# Mutating a nanobody against PqqD

The target is coenzyme PQQ synthesis protein D (PqqD) from Synechococcales: MSFQRLMTSSTKRFKQHHHAVCTELDGEVALFQSKTCDYLVLNETGSAIWKVLKAQPTLPEICKHLQDEYEVAPDECKLSVEAWLEAALEKNVIVVVDD

The starting binder is a nanobody (VHH): EVQLVESGGGLVQAGDSLRLSCTASGRTSSIFLAAWFRQAPGKEREFVSVISWYGGATDYADSVRGRFSISADSAKNTVYLQMNSLKPEDTAVYYCAVVPRSSDGVLILGSNDMHWGQGTQVTVSS

A model of the two together, with the target as the first chain:
Amino acid sequence: MSFQRLMTSSTKRFKQHHHAVCTELDGEVALFQSKTCDYLVLNETGSAIWKVLKAQPTLPEICKHLQDEYEVAPDECKLSVEAWLEAALEKNVIVVVDD
Amino acid sequence: EVQLVESGGGLVQAGDSLRLSCTASGRTSSIFLAAWFRQAPGKEREFVSVISWYGGATDYADSVRGRFSISADSAKNTVYLQMNSLKPEDTAVYYCAVVPRSSDGVLILGSNDMHWGQGTQVTVSS
């Protein structure tokens, strides 16, 4: 499924990949995918998204959480979350939840 | 910048154990993750193990799971790889690598941000 199709389907849920080894200090997160050796070093907003993934949210649910915690416009939030999800899927640190 | 020095390699027999060390110096406060990789003659470098520098979470390649153990001693800025039940196919140059912390406010992607040591040779004879 292409990323753009995934983004137009607001019912898809995302979860952390179990082989994405996580480290956190002072709100900063780094992820290392031990099967592909890809990694992400996350900023504050990306770390917040990562933590929300424990609830296996949809894209709208991620955006609502960020708007509740941060002063961010809805269109800026959506663009940032989409970019984050695309990068995280490409690096195999998250997966789409199977039904 | 961070410098990494691996040590503890050598020639051993199949079934033996060996402990590798990787000591970090310089800007060690910028380290988030440490990993071991290896490269056998004529093969590409492959992942062996990873540890979270601050949280202790680990993972292993399937080929070494249950035989190798990664650990860290933050007081000594050192990461270890305990290699048990060694096999001839474990023969390789073993490299230590680290993933640094981000200091900016944007998403950062890239495998070229890892810092690598010089490697230490492990040879396992049958």

The site lies mostly on the target's strands. Target Val21, Thr23, Leu25, Ala30 and Phe32 form a largely nonpolar patch under the binder's CDR1 and CDR2 loops. Beside it are the polar target loop residues His19, Ser34 and Lys35, while CDR3 reaches target Tyr39 and Val41.

All structures and binding effects here come from computation, not measurement. Numbering is sequential along each chain and follows no antibody scheme. Every mutation is in the binder, and each variant is built on and compared with the running best, initially the starting design.

1. Asp59 to Ala, in CDR2, is predicted to be very harmful. Asp59 hydrogen-bonds to target His19 and Ser34, which a methyl side chain cannot do. The variant has no reliable placement on the target, suggesting that these bonds help anchor the binder.

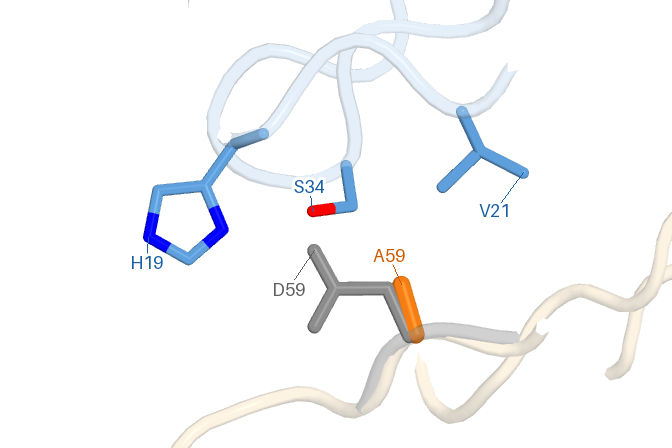
Asp59 to Ala, laid onto the earlier pose, with the old side chain gray, the new one orange, and target His19, Val21 and Ser34 blue. Only one of the repeated predictions is pictured each time, with dashes for its possible hydrogen bonds; a bond that most other predictions lack is treated as absent in the text.

2. Trp53 to Gln and Tyr54 to His, both in CDR2, reduce predicted binding. Trp53 only grazes target Thr23, whereas Tyr54 rests against target Leu25. Smaller, more polar residues may cover this patch less well, but the new complex is too uncertain to show which mutation matters.

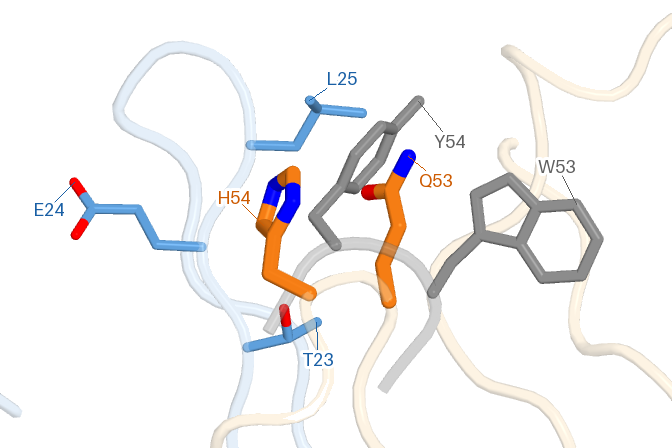
Tyr54 to His and Trp53 to Gln, with target Thr23, Glu24 and Leu25.

3. Val99 to Ile, Asp104 to Ser and Asp113 to Asn, all in CDR3, leave predicted binding essentially unchanged. Ile99 keeps valine's contact with target Tyr39 and also reaches target Phe32. Asn113 gains a backbone hydrogen bond to target Tyr39, and position 104 has no lasting contact in either form. Extra contacts need not bring a net gain, and the starting design stays the running best.

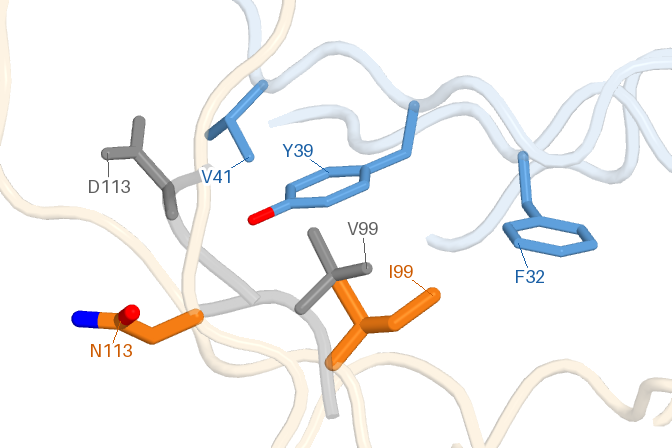
Val99 to Ile and Asp113 to Asn, with target Phe32, Tyr39 and Val41.

4. With Ser52 to Ala in CDR2 and Ile108 to Arg in CDR3, the variant is expected to be a stronger binder. Ala52 gives up serine's hydrogen bond to target Thr23 but still sits against it, and the backbone of binder Tyr54 now bonds to that threonine. Removing the hydroxyl may let the loop settle differently. Arg108 only brushes target Val41, though its contribution cannot be separated. Both mutations are carried forward.

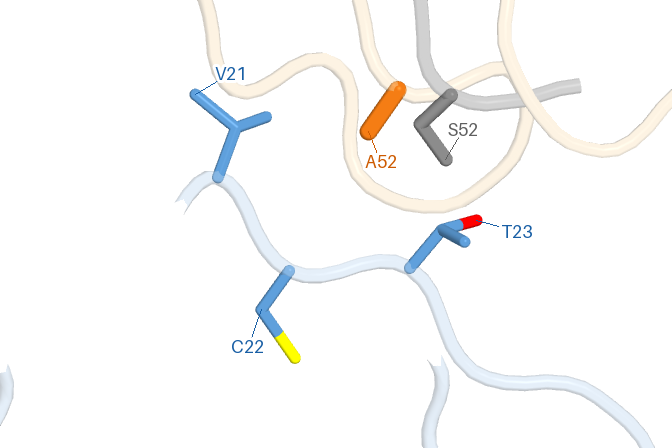
Ser52 to Ala, with target Val21, Cys22 and Thr23.

5. Leu107 to Tyr, in CDR3, is predicted to be helpful. Leucine hardly reaches target Val41, while tyrosine lies against both target Val41 and Asn43. A long ring with a polar tip plausibly suits this mixed surface. As the only mutation, it earns the credit and joins the running best.

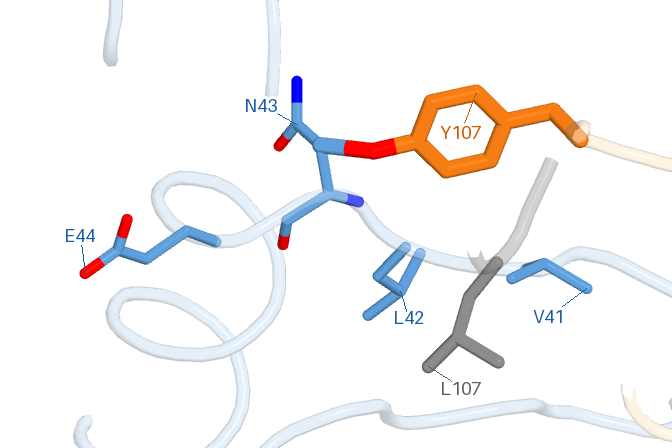
Leu107 to Tyr, with the old binder laid onto the new pose beside target Val41, Leu42 and Asn43.

6. Val99 to Ile, Arg108 to Leu and Gly110 to Val give a variant expected to be a weaker binder. Ile99 again adds target Phe32. Arg108, which in the running best now leans on target Tyr39, gives way to a leucine that meets target Trp84 instead, and Val110 makes only a glancing contact. Losing arginine's contact or glycine's flexibility could be the cost.

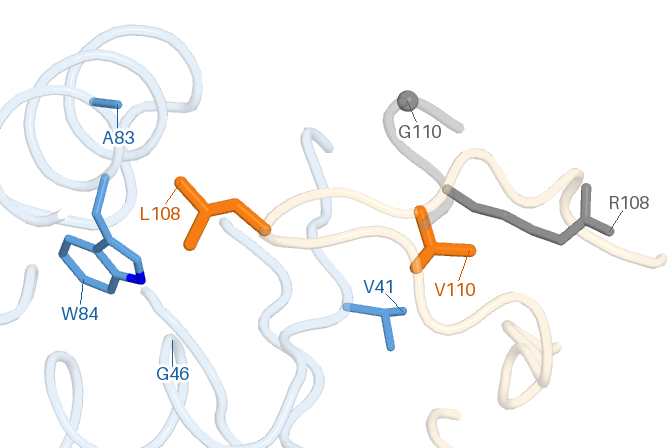
Arg108 to Leu and Gly110 to Val, with the old binder laid onto the new pose near target Val41 and Trp84.

7. Ala57 to Val and Asp59 to Glu in CDR2, with Leu109 to Asp in CDR3, sharply reduce predicted binding. No dependable complex emerges, so the reasons are tentative. Glutamate keeps the charge of Asp59 but may be too long for its bonds to target His19 and Ser34. Asp109 puts a charge where leucine meets the nonpolar target Leu40. Ala57 has little contact to lose.

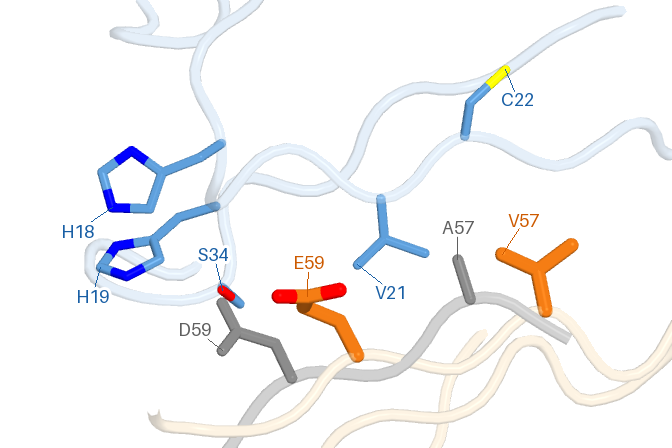
Asp59 to Glu and Ala57 to Val, with target His19, Val21, Cys22 and Ser34.

8. Phe32 to Leu in CDR1, Asp59 to Leu in CDR2 and Pro100 to Thr in CDR3 are together predicted to be very harmful. Binder Phe32 spans target Thr23, Leu25, Glu28 and Ala30, while Pro100 scarcely meets the target but may shape its loop. The variant cannot be placed with confidence. Losing the Asp59 hydrogen bonds could be explanation enough, given variant 1.

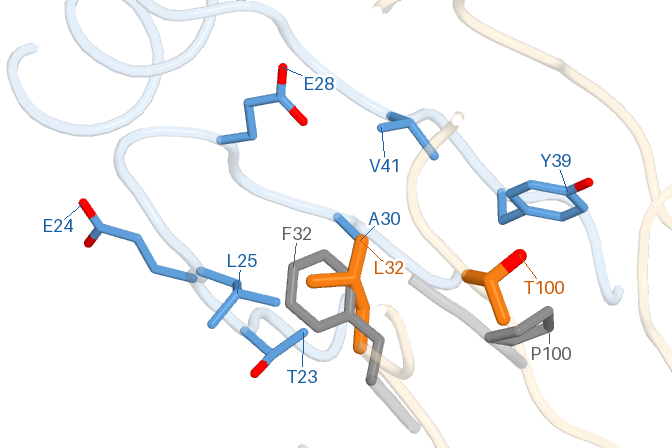
Phe32 to Leu and Pro100 to Thr, with target Thr23, Leu25, Glu28, Ala30 and Tyr39.

9. After Thr58 to Ser, in CDR2, predicted binding is reduced. Either residue only skims target Val21, so direct contact does not explain the result. Neighbouring binder Asp59 loses its close fit against target His19, which hints that the branched threonine helps position it.

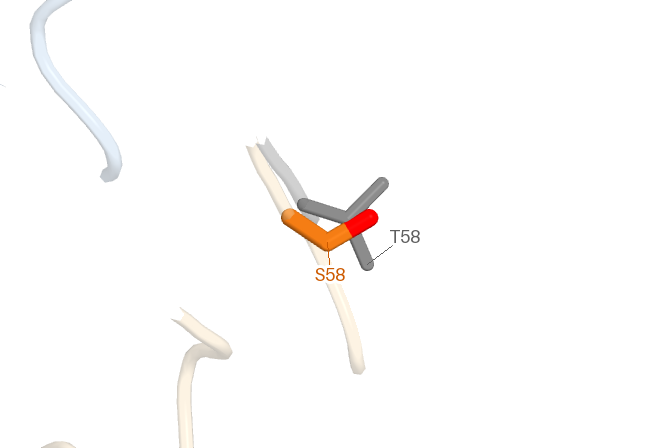
Thr58 to Ser, with no target residue near enough to draw.

10. With Tyr54 to Leu, Asp59 to Pro and Gly110 to Asp, the variant is expected to be a much weaker binder, and its position on the target is unresolved. Proline cannot replace the Asp59 bonds to target His19 and Ser34, and it constrains the backbone. Removing the Tyr54 ring from target Leu25, or adding a charge near target Tyr39, may compound the loss.

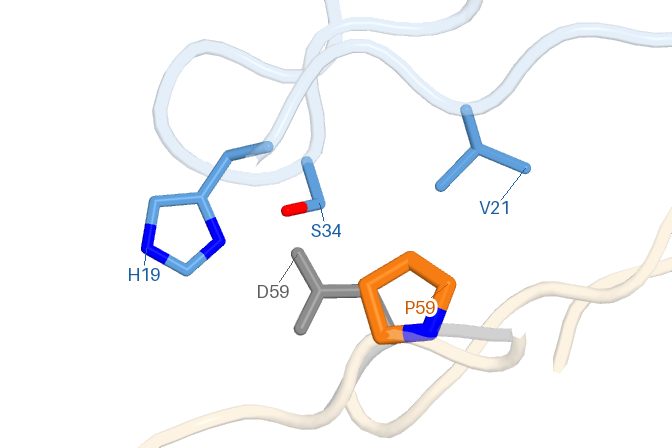
Asp59 to Pro, laid onto the earlier pose, with target His19, Val21 and Ser34.

11. Leu33 to Lys in CDR1, along with Tyr54 to Phe and Tyr107 to Arg, greatly reduces predicted binding. Leu33 sits among target Thr23, Phe32 and Tyr39, where a lysine charge would probably be costly to bury. Position 54 loses only a hydroxyl, while position 107 loses the ring that covers target Val41 and Asn43. Without a trustworthy model of the complex, the blame stays uncertain.

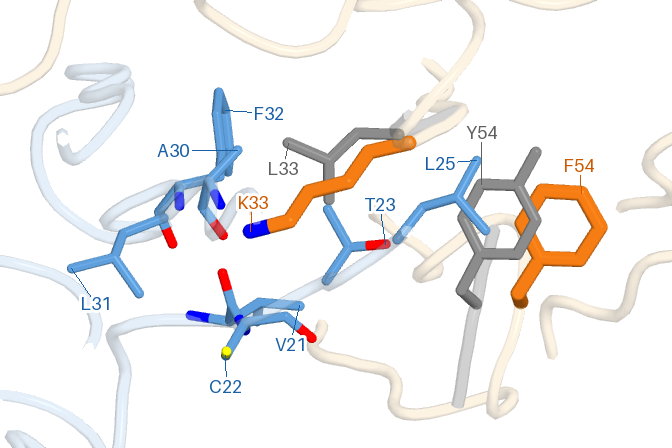
Leu33 to Lys and Tyr54 to Phe, laid onto the earlier pose, with target Thr23, Leu25 and Phe32.

12. Thr58 to Ser, Val99 to Thr and Arg108 to Thr are predicted to be very harmful as a set. Ser58 is already unfavorable alone. Thr99 still meets target Tyr39 but offers a hydroxyl in place of a methyl, and Thr108 loses arginine's contact with that ring. Poorer coverage of this tyrosine may explain the larger drop.

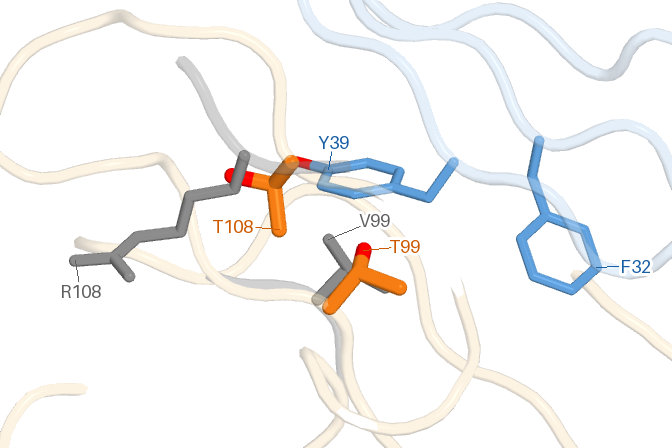
Arg108 to Thr and Val99 to Thr, with target Phe32 and Tyr39.

13. Phe32 to His, Ala57 to Ile and Tyr107 to Phe yield what is expected to be a far weaker binder. His32 loses target Leu25 and the backbone hydrogen bond to target Thr23. Phe107 leaves target Val41 and Asn43 for target Ser80, suggesting that tyrosine's hydroxyl helps locate the ring. New contacts, including Ile57 against target Val21, do not compensate.

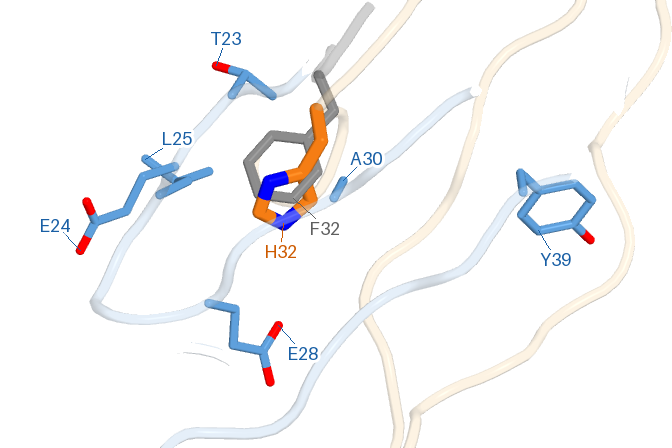
Phe32 to His, with target Thr23, Leu25, Glu28 and Ala30.

14. With Ala52 to Ser, Tyr107 to Trp and Asn112 to Asp, predicted binding is reduced. Ser52 hydrogen-bonds to target Thr23 and the backbone of target Cys22, but binder Tyr54 loses its backbone bond, reversing the exchange in variant 4. The bulkier Trp107 trades target Val41 for Leu42, and position 112 stays out of steady contact. Either rearrangement could be responsible.

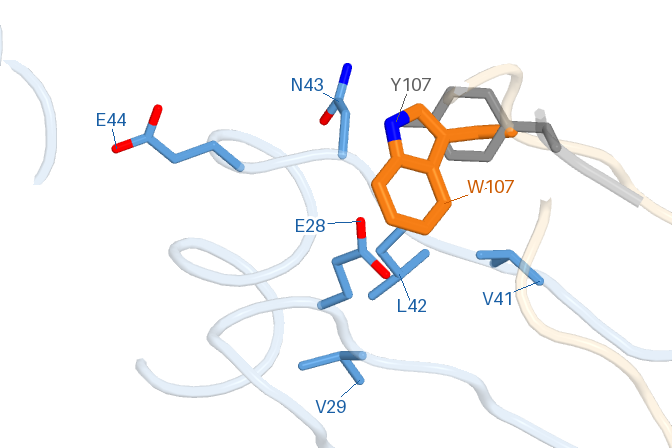
Tyr107 to Trp, with target Val41, Leu42 and Asn43.

15. Phe32 to Leu, Leu33 to Phe and Val99 to Ile improve predicted binding. Leu32 retains only target Thr23 and Leu25, but Phe33 spreads across target Val21, Thr23, Ala30, Leu31 and Phe32. It gives up target Tyr39, which Ile99 covers along with target Phe32. Moving the ring one position along CDR1 seems to fit the nonpolar patch better, although no mutation is tested alone. All three enter the running best.

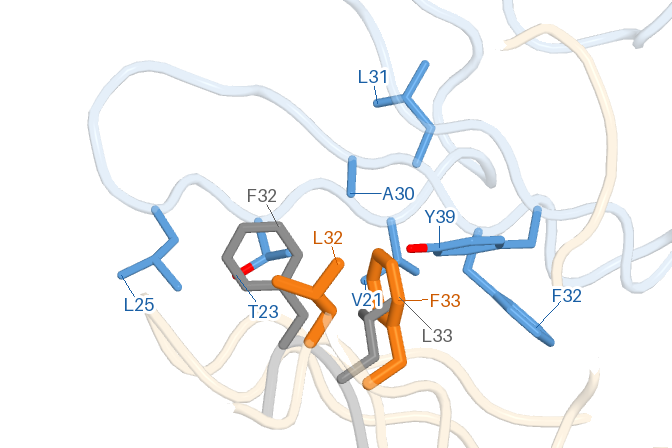
Leu33 to Phe and Phe32 to Leu, with target Val21, Thr23, Leu25, Ala30, Leu31 and Phe32.

16. Ser102 to Arg, Asp104 to Ser and Val106 to Tyr, all in CDR3, are together predicted to be helpful. The old residues have little or no target contact. Now the binder shifts: Arg102 lies on target Tyr39, Ser104 meets target Val41 and Asn43, and Tyr106 hydrogen-bonds to target Asp38 while touching target Leu40 and Lys91. Binder Gly105 and Tyr107 form backbone-to-backbone hydrogen bonds with target Val41 and Tyr39, respectively. This strand-like pairing may outweigh the contacts lost by binder Leu109 and Met114. All three mutations are kept.

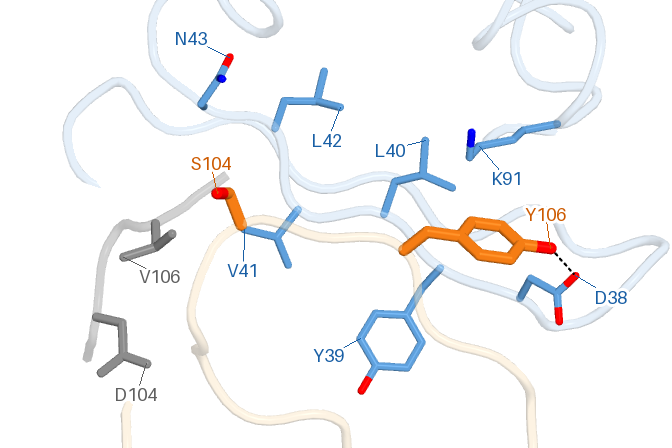
Val106 to Tyr and Asp104 to Ser, with the old binder laid onto the new pose along target Asp38 through Asn43 and Lys91.

17. Ala52 to Ile, Tyr54 to Leu and Tyr106 to Lys greatly reduce predicted binding. Ile52 adds target Val21, but Leu54 keeps neither of tyrosine's contacts with target Thr23 and Leu25. Lys106 abandons target Asp38, Leu40 and Lys91, perhaps repelled by that lysine. The binder shifts, and its Arg101 loses a salt bridge to target Glu28, so the damage appears to involve both CDR2 and CDR3.

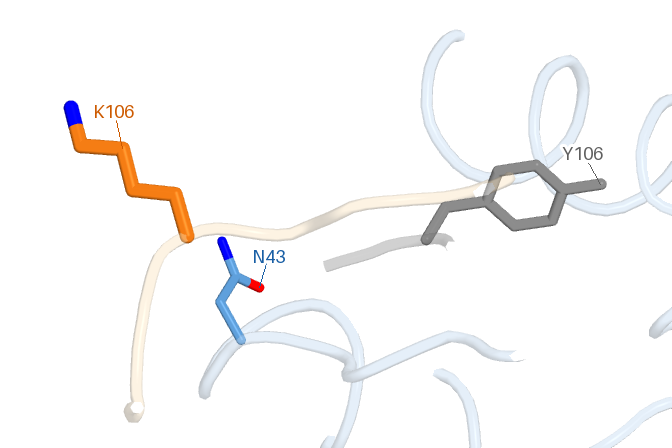
Tyr106 to Lys, with the old binder laid onto the new pose near target Asn43.

The best design overall is variant 16, which has a confidently modelled interface and is expected to be a much stronger binder than the start. It carries Phe32 to Leu, Leu33 to Phe, Ser52 to Ala, Val99 to Ile, Ser102 to Arg, Asp104 to Ser, Val106 to Tyr, Leu107 to Tyr and Ile108 to Arg.

Its sequence is: EVQLVESGGGLVQAGDSLRLSCTASGRTSSILFAAWFRQAPGKEREFVSVIAWYGGATDYADSVRGRFSISADSAKNTVYLQMNSLKPEDTAVYYCAVIPRRSSGYYRLGSNDMHWGQGTQVTVSS

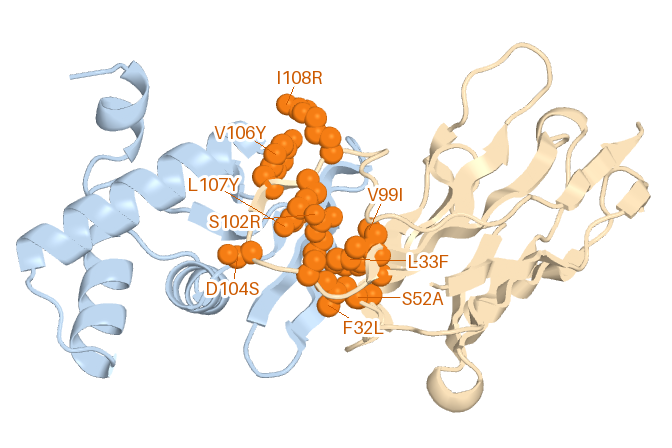
The final complex, with the target pale blue, the binder pale orange and the side chains that differ from the start as orange spheres.

Against this target, the predictions favor a polar anchor beside a well-covered nonpolar patch. The anchor is binder Asp59, bonded to target His19 and Ser34, with threonine preferred over serine at binder position 58. The patch suits an aromatic ring at binder position 33, supported by aliphatic Leu32, Val50 and Ile99, a small Ala52 and the ring of Tyr54. Binder Phe37 and Phe47 cover target Cys37, binder Asp62 pairs with target Lys35, and binder Arg101 pairs with target Asp26 and Glu28, though none of these four is tested by mutation.

In CDR3, the predictions favor a loop that runs along target Asp38 to Asn43 and pairs with its backbone. Tyrosines suit binder positions 106 and 107, accompanied by small residues at 104 and 105, Arg102 on target Tyr39, and Arg108, which ends up in a salt bridge with target Asp38. Of these, only Tyr107 is supported by a single mutation.

The predictions most consistently disfavor replacing binder Asp59, since every variant that does so fares far worse. More tentatively, because the mutations come in groups, they disfavor a charge at binder position 33 or 109, a polar residue at 99, and the loss of Tyr54, Tyr106, Tyr107 or Arg108.